# A nanobody against a DUF2116 family Zn-ribbon protein

The target was a DUF2116 family Zn-ribbon domain-containing protein from a Bacteroidales bacterium.

Target sequence, possibly a single domain of the protein: MGYDKNIRKMPVCLECGNRIRYGRTDKKFCCEDCRTKHHNDLARAGRSFRNKVIAIINRNYEILDGILRMGMDSADLVDLSALGFAPGMVTSYRHIGKHDVFTCYDIKYIMTKTRIYSIVKINNLSVNLQIKTEMKDQ

Starting nanobody, numbered sequentially rather than by an antibody scheme: QVQLVESGGGLVQAGGSLRLSCAASGSGSSIRVAGWYRQAPGKQRDFLAVILETGGALYADSVKGRFTISRDNAKNTAYLQMNSLKVEDTAVYYCAAVTKANRGIRYWGQGTQVTVSS

Predicted structure:
């Protein structure tokens, strides 16, 4: 297989795959349309990824909210995982004393290796909004 | 006005089965989350099972393997199939639900008596 080195030096377009016929050997796109499409696709993929992460966090919230609304304050992680709960997908975390305290939006809970417990709705945002509103109206 | 109506309670021999129904009606009554609870005389109301909007279910340890919660969205109804009933299952059984239209309110049914005789 004795291919000419000059053929292998010309790059291919990152978008369409066609051999770039002119320009510098570090050229990445054959035309402006391919360059624009490639960059637009990358931006779309970035937005799509963030939406997927948000959807996972939203699913955790629906599971926790459903449990809380029915008067439960604890559950086994095995049972939650069977429902699609993703333990690492939280909106905040703090280690307080001996406990790992997590939030999913406005729901707070403590998590161990095998359980979540002390599930409660937090009202700090509502209280903070009321204080700010009263100060502005004065 | 959302109303929950339980049915299917009654007297049954130990080892027997019952199926409870909880039908939700009224404007904005579409069930988001439903659950079953029971209360024996002199005791606090105990959680039994919950069914989430997606169909996933959680059970109290005392009824796992014997009770099955389910739902029929077309009928706006939740069910509790109770198998292998024991005298200890004797209680008033309550349905509770949260609707899609008002996620801040948990509605309760009036309760249905289940009595398990030896």
């Amino acid at each position: 297989m004795g291919y000419d080195k000059n053929i292998r030096k010309m790059p291919v377009c990152l978008e369409c795959g066609n051999r770039i016929r002119y320009g510098r050997t570090d050229k990445k796109f054959c035309c402006e349309d391919c360059r624009t499409k490639h960059h637009n696709d990358l931006a779309r993929a970035g937005r799509s990824f963030r939406n997927k992460v948000i959807a996972i966090i939203n699913r955790n919230y629906e599971i926790l909210d459903g449990i809380l609304r029915m008067g439960m304050d604890s559950a086994d992680l095995v049972d939650l995982s069977a429902l699609g709960f993703a333990p690492g997908m939280v909106t905040s975390y703090r280690h307080i004393g001996k406990h790992d305290v997590f939030t999913c939006y406005d729901i707070k809970y403590i998590m161990t290796k095998t359980r979540i417990y002390s599930i409660v709705k937090i009202n700090n945002l509502s209280v903070n909004l009321q204080i700010k509103t009263e100060m502005k109206d004065q | 006005q959302v109303q929950l109506v339980e049915s299917g309670g009654g007297l049954v021999q130990a080892g027997g089965s019952l199926r409870l129904s909880c039908a939700a009606s009224g404007s904005g009554s579409s069930i988001r989350v439903a659950g079953w609870y029971r209360q024996a005389p002199g005791k606090q109301r105990d959680f039994l099972a919950v069914i989430l909007e997606t169909g996933g279910a959680l059970y109290a340890d005392s009824v796992k393997g014997r009770f099955t919660i389910s739902r029929d969205n077309a009928k706006n109804t939740a069910y509790l199939q109770m198998n292998s009933l024991k005298v200890e299952d004797t209680a008033v059984y309550y349905c509770a639900a949260v609707t899609k239209a008002n996620r801040g309110i948990r509605y309760w049914g009036q309760g249905t008596q289940v009595t398990v005789s030896s």

All structures and binding effects described here are computed predictions, not experimental findings.

## CDR3 and target Arg69

Carrying Gly104Asp, the binder was predicted to bind far better than the starting design. With glycine at this CDR3 position, the nanobody had no reliably modelled placement on the target. With aspartate it had one, in which the new carboxylate formed a salt bridge with Arg69 on a target helix. Glycine offers no side chain to an arginine, so the charge pair plausibly helped fix the binder in place, although a less flexible loop may also have contributed. This became the best design so far.

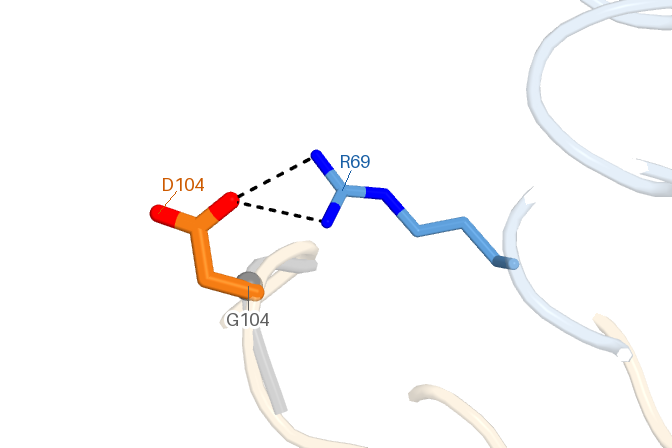
Gly104Asp is shown beside target Arg69, with the old residue in gray, the new side chain in orange and target residues in blue, as in all the close-ups. Here and below, any dashes link polar atoms that lie close in one sampled model; the description keeps to bonds found in a majority of the models.

## CDR1 and the helix around target Gly66

The predicted binding outcome for Arg32Lys, with the best design so far as the point of comparison, was a loss. Arg32 in CDR1 had formed salt bridges with target Glu62 and Asp65. Lysine kept only the one to Glu62, while binder Val98 gained packing against target Arg69. Lysine's compact charged tip spans neighboring carboxylates less readily than arginine's broad guanidinium group, which may explain the missing bridge without proving that it caused the loss. Arg32 stayed.

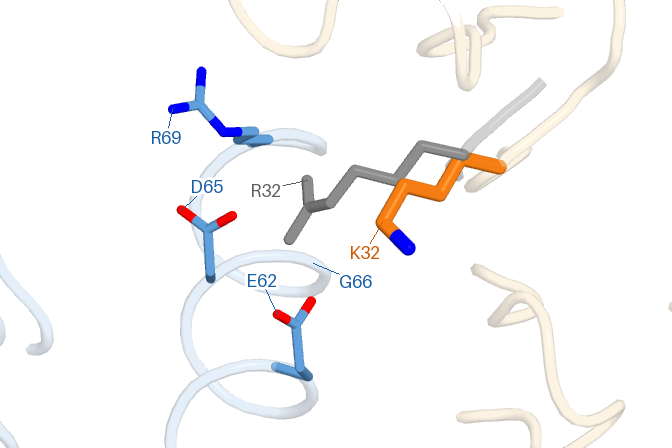
Arg32Lys is shown with target Glu62, Asp65, Gly66 and Arg69.

Made together, the Arg32Gln and Ala101Val substitutions enhanced predicted affinity for the target. Neutral Gln32 gave up both of the arginine's salt bridges and only grazed Glu62. Position 101, in CDR3, made no lasting target contact as either alanine or valine, but nearby binder Arg103 began to pack against target Arg69. The gain could not be assigned to either substitution alone, though it showed that the design could do without salt bridges from position 32. Both substitutions were carried forward.

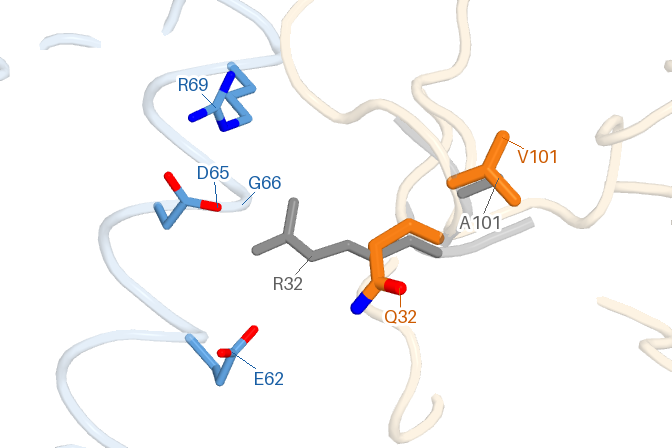
The design combining Arg32Gln and Ala101Val is shown near target Glu62, Asp65, Gly66 and Arg69.

The Val33Ala variant was predicted to bind far worse than the best design so far and was dropped. Val33 in CDR1 had packed against target Gly66 and Met70, and with alanine there the complex could no longer be modelled with confidence. A glycine leaves a shallow depression on a helix face, which a branched hydrophobic side chain can cover. Alanine was probably too short to fill the space between that depression and the methionine.

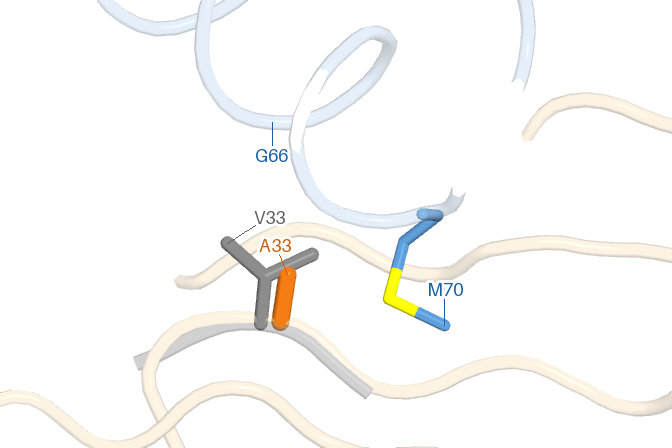
Val33Ala is shown with target Gly66 and Met70.

## CDR3 and target Glu62, Asp65 and Arg69

The model suggested that Arg103Trp left affinity for the target lower than before. In the best design so far, Arg103 in CDR3 formed salt bridges with target Glu62 and Asp65, packed against target Arg69 and made a backbone hydrogen bond to it. Tryptophan preserved both interactions with Arg69 but, being uncharged, lost the salt bridges. Packing alone apparently could not replace a positive charge beside this acidic pair, and the arginine was retained.

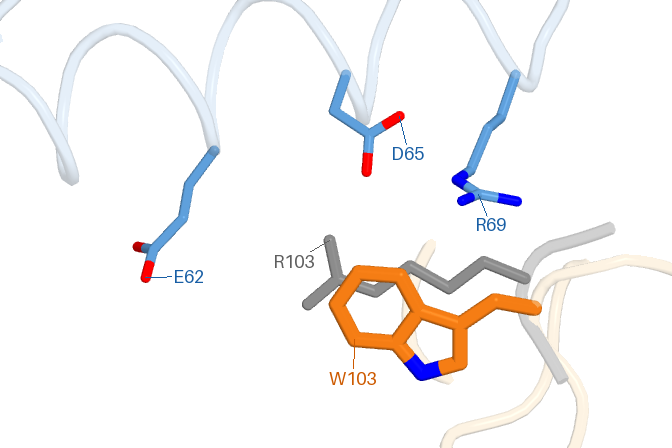
Arg103Trp is shown with target Glu62, Asp65 and Arg69.

## CDR2 and the patch around target Met72

Carrying Leu58Ala, the binder was predicted to bind far worse than the best design so far. Leu58 in CDR2 had rested against target Ile67, Met72, Asp79 and Leu83, a largely hydrophobic patch built from helical residues and a loop methionine. Alanine merely brushed Asp79 and Leu83. Elsewhere, binder Val50 gained contact with Met72 and binder Leu52 with Leu83, while binder Arg103 came close to the like charge of target Arg69. The new packing did not appear to make up for the nonpolar surface removed, and Leu58 stayed.

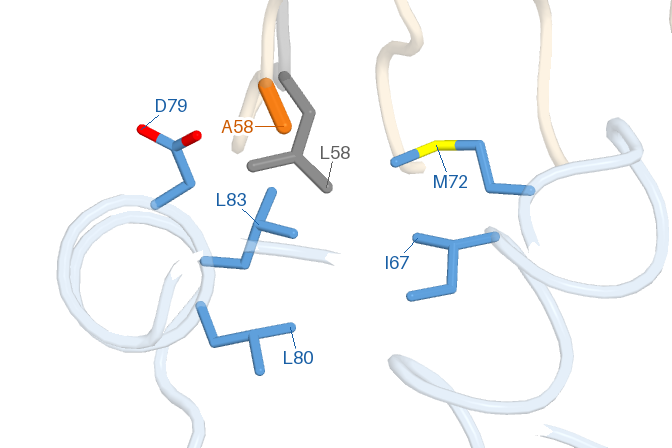
Leu58Ala is shown with target Ile67, Met72, Asp79, Leu80 and Leu83.

## CDR1 and CDR3 along the target helix

For Gln32Phe, the predicted binding outcome relative to the best design so far was a gain. Where glutamine had only skimmed target Glu62, phenylalanine packed against target Gly66. A flat aromatic ring can lie close to a helix where no side chain projects, so this position seemed better served by covering the glycine than by reaching toward the acidic residues. The design with Phe32 became the best so far.

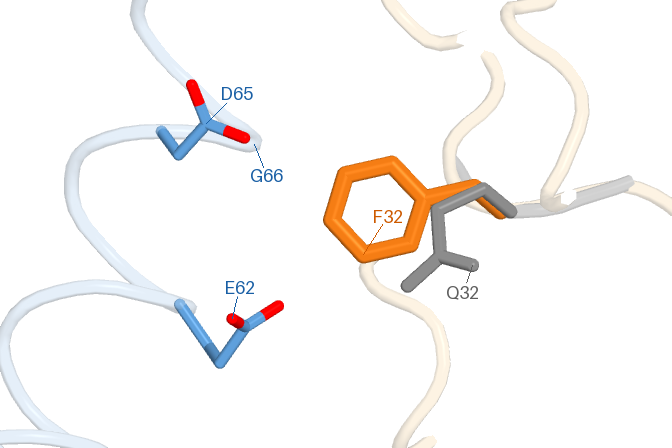
Gln32Phe is shown with target Glu62, Asp65 and Gly66.

The Asp104Gly substitution reduced predicted affinity for the target. Restoring the original glycine removed the salt bridge to target Arg69 and left only a glancing contact. The loss was less dramatic than the earlier gain, perhaps because the substitutions acquired since then helped hold the binder in place. Both directions of the exchange favored aspartate, which was kept.

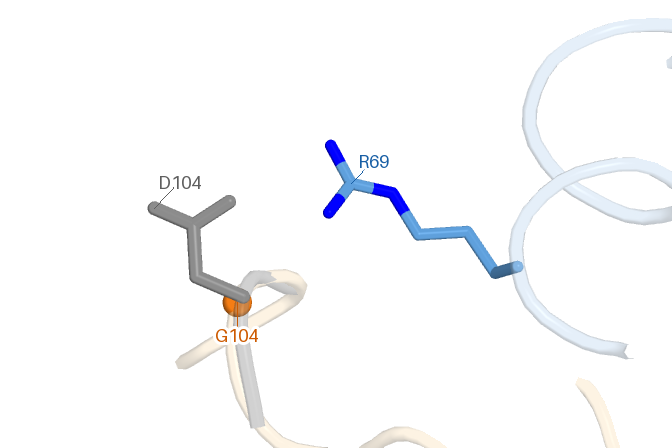
Asp104Gly is shown with target Arg69.

The Ala34Asp variant was discarded, with predicted binding far below that of the best design so far. Ala34 had made only marginal contact with target Met70, yet aspartate left the binder without a credible modelled position on the target. A carboxylate is costly to bury beside a methionine, which offers it no compensating charge. The substitution may also have disturbed the nanobody's own packing, and the contacts could not distinguish these explanations.

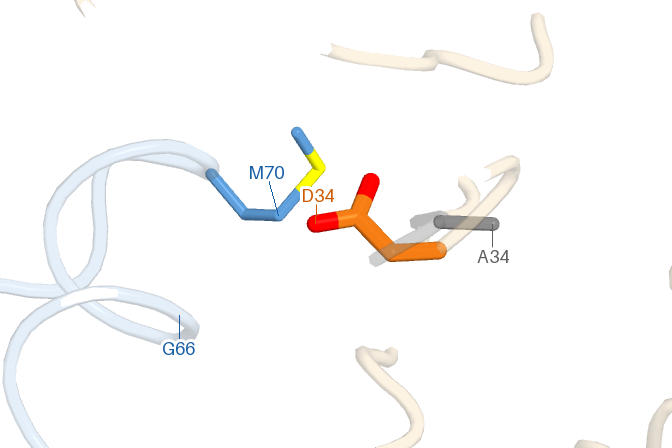
The Ala34Asp variant is laid onto the earlier design's pose, with target Gly66 and Met70.

## The surface from target Met70 to Leu83

According to the model, Leu58Arg left affinity for the target far lower than before. In the best design so far, Leu58 packed against target Met72, Asp79 and Leu83. Arginine kept the packing on Asp79 and Leu83 and added a salt bridge to Asp79, but lost Met72. The bridge was probably poor compensation for placing a charge in a mostly nonpolar patch and leaving the methionine uncovered. Leucine was retained.

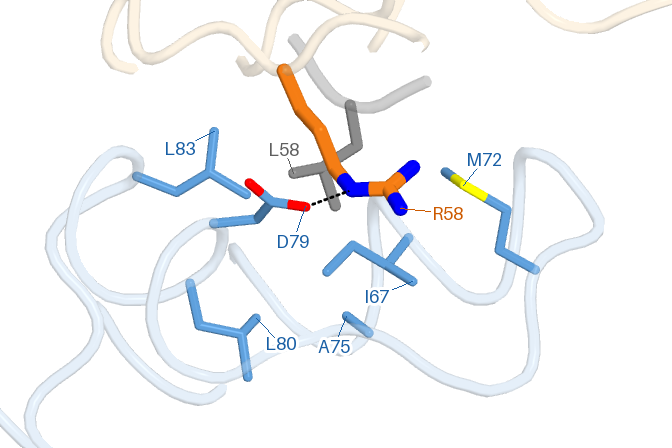
Leu58Arg is shown with target Ile67, Met72, Ala75, Asp79, Leu80 and Leu83.

Carrying Val33Leu and Val50Thr together, the binder was predicted to bind worse than the best design so far. Leu33 kept valine's contacts with target Gly66 and Met70 and also reached Arg69. Thr50 in CDR2 packed against Met70 as valine had, though with a polar hydroxyl in place of a methyl group. Meanwhile, binder Phe32 lost its packing on Gly66, and binder Arg103 lost its salt bridges to Glu62 and Asp65. The longer leucine may have displaced its neighbors, or threonine may have suited the methionine less well, but the effects could not be separated. Neither substitution was kept.

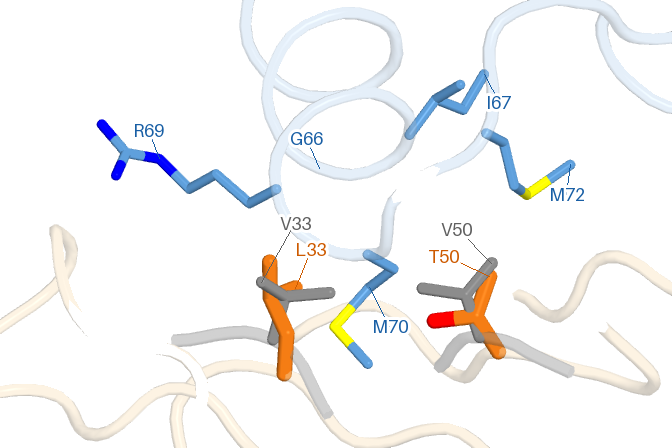
Val33Leu and Val50Thr are shown with target Gly66, Ile67, Arg69, Met70 and Met72.

The predicted outcome for Leu58Phe, measured against the best design so far, was a loss of binding. Phenylalanine retained leucine's contacts with target Met72, Asp79 and Leu83 and extended to Ile67 and Leu80, so missing contacts did not explain the result. The rigid ring may have fitted the patch less comfortably. Its penalty was smaller than that of alanine or arginine, consistent with a site that preferred a hydrophobic side chain of about leucine's size and shape. Leu58 again stayed.

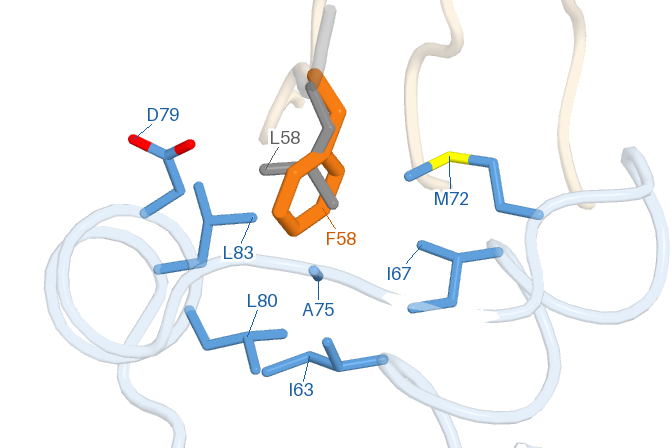
Leu58Phe is shown with target Ile63, Ile67, Met72, Ala75, Asp79, Leu80 and Leu83.

## Along the CDR3 loop

The paired Lys100Val and Ile105Thr substitutions reduced predicted affinity for the target. Neither CDR3 position made a persistent target contact before or after the change, but binder Phe32 lost its packing on target Gly66. An indirect effect through loop shape was possible, although the contacts showed neither how it arose nor which substitution was responsible. The pair was not carried forward.

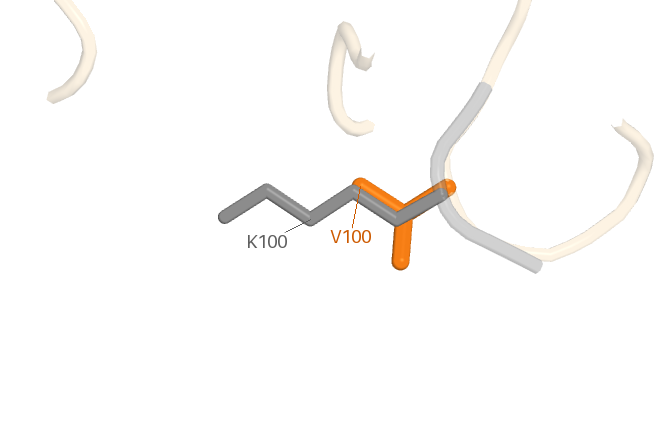
Lys100Val is shown with no target residue near enough to be drawn.

The Arg103Leu variant was set aside, as it was predicted to bind worse than the best design so far. Leucine preserved the backbone hydrogen bond to target Arg69 but lost the packing against it and the salt bridges to Glu62 and Asp65. Binder Phe32 also lost contact with Gly66. Both leucine and tryptophan had now fallen short here, and their shared lack of a positive charge was the simplest explanation.

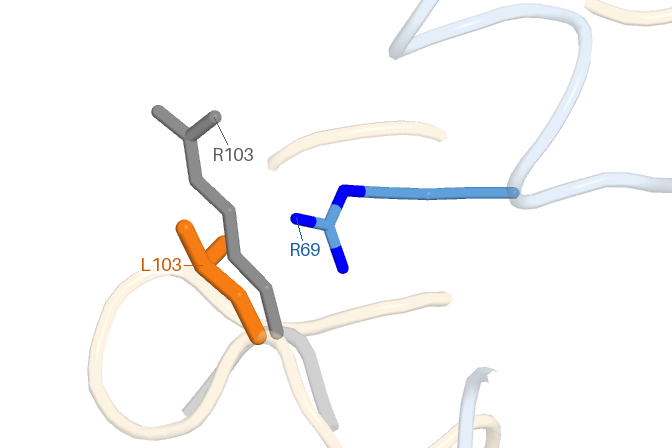
Arg103Leu is shown with target Arg69, with the old binder laid onto the new pose.

The model suggested that Ala97Leu left affinity for the target about where it was. Alanine and leucine at this CDR3 position each made only slight contact with target Met70. The added bulk seemed to be tolerated without providing useful packing, and Ala97 was retained.

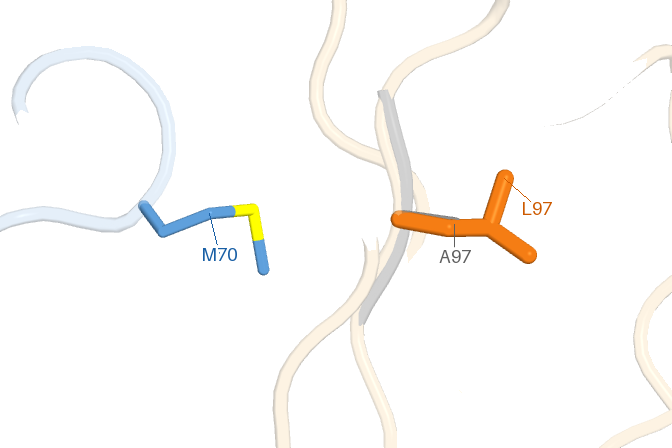
Ala97Leu is shown with target Met70, with the old binder laid onto the new pose.

## The interface as a whole

The best design overall differed from the start by Arg32Phe, Ala101Val and Gly104Asp. It was predicted to bind far better than the starting nanobody, and its interface was modelled with moderate confidence.

Final sequence: QVQLVESGGGLVQAGGSLRLSCAASGSGSSIFVAGWYRQAPGKQRDFLAVILETGGALYADSVKGRFTISRDNAKNTAYLQMNSLKVEDTAVYYCAAVTKVNRDIRYWGQGTQVTVSS

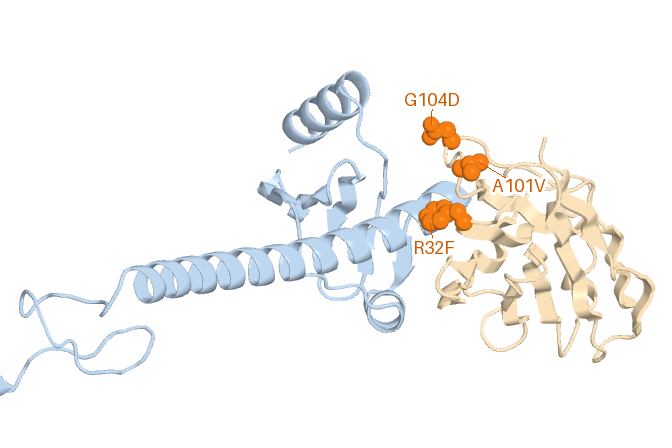
The final complex is shown with the target in pale blue, the binder in pale orange and the side chains that differ from the start as orange spheres.

Several binder residues that were never varied also met the target. Tyr37 hydrogen-bonded to the backbone of target Met70, Phe47 packed against Met72, and Leu52 against Ile63 and Gly66. Val98 lay against target Arg69 and Met70, while Arg106 hydrogen-bonded to the Arg69 backbone and packed on Met70. In the framework, Lys64 formed a salt bridge with target Asp79, and Asp61 sat near the like charge of target Asp76.

The predictions favored a binder that combined closely fitted nonpolar packing with well-placed charges. Target Gly66 and Met70 were best covered by an aromatic ring at binder position 32 and a valine at 33, in a design that also kept Ala34 and Val50. The patch around target Met72 and Leu83 favored leucine at 58. The charged residues of the helix favored arginine at binder position 103, facing Glu62 and Asp65, and aspartate at 104, facing Arg69.

The predictions argued against shrinking Val33 or Leu58, putting aspartate at 34 or arginine at 58, and removing the charge from 103 or 104. Extra bulk brought no benefit at 58 or 97, and even CDR3 positions away from the target could not be assumed free to change. Throughout, the fit of a side chain to its surroundings was a better guide to predicted binding than how much of the target it touched.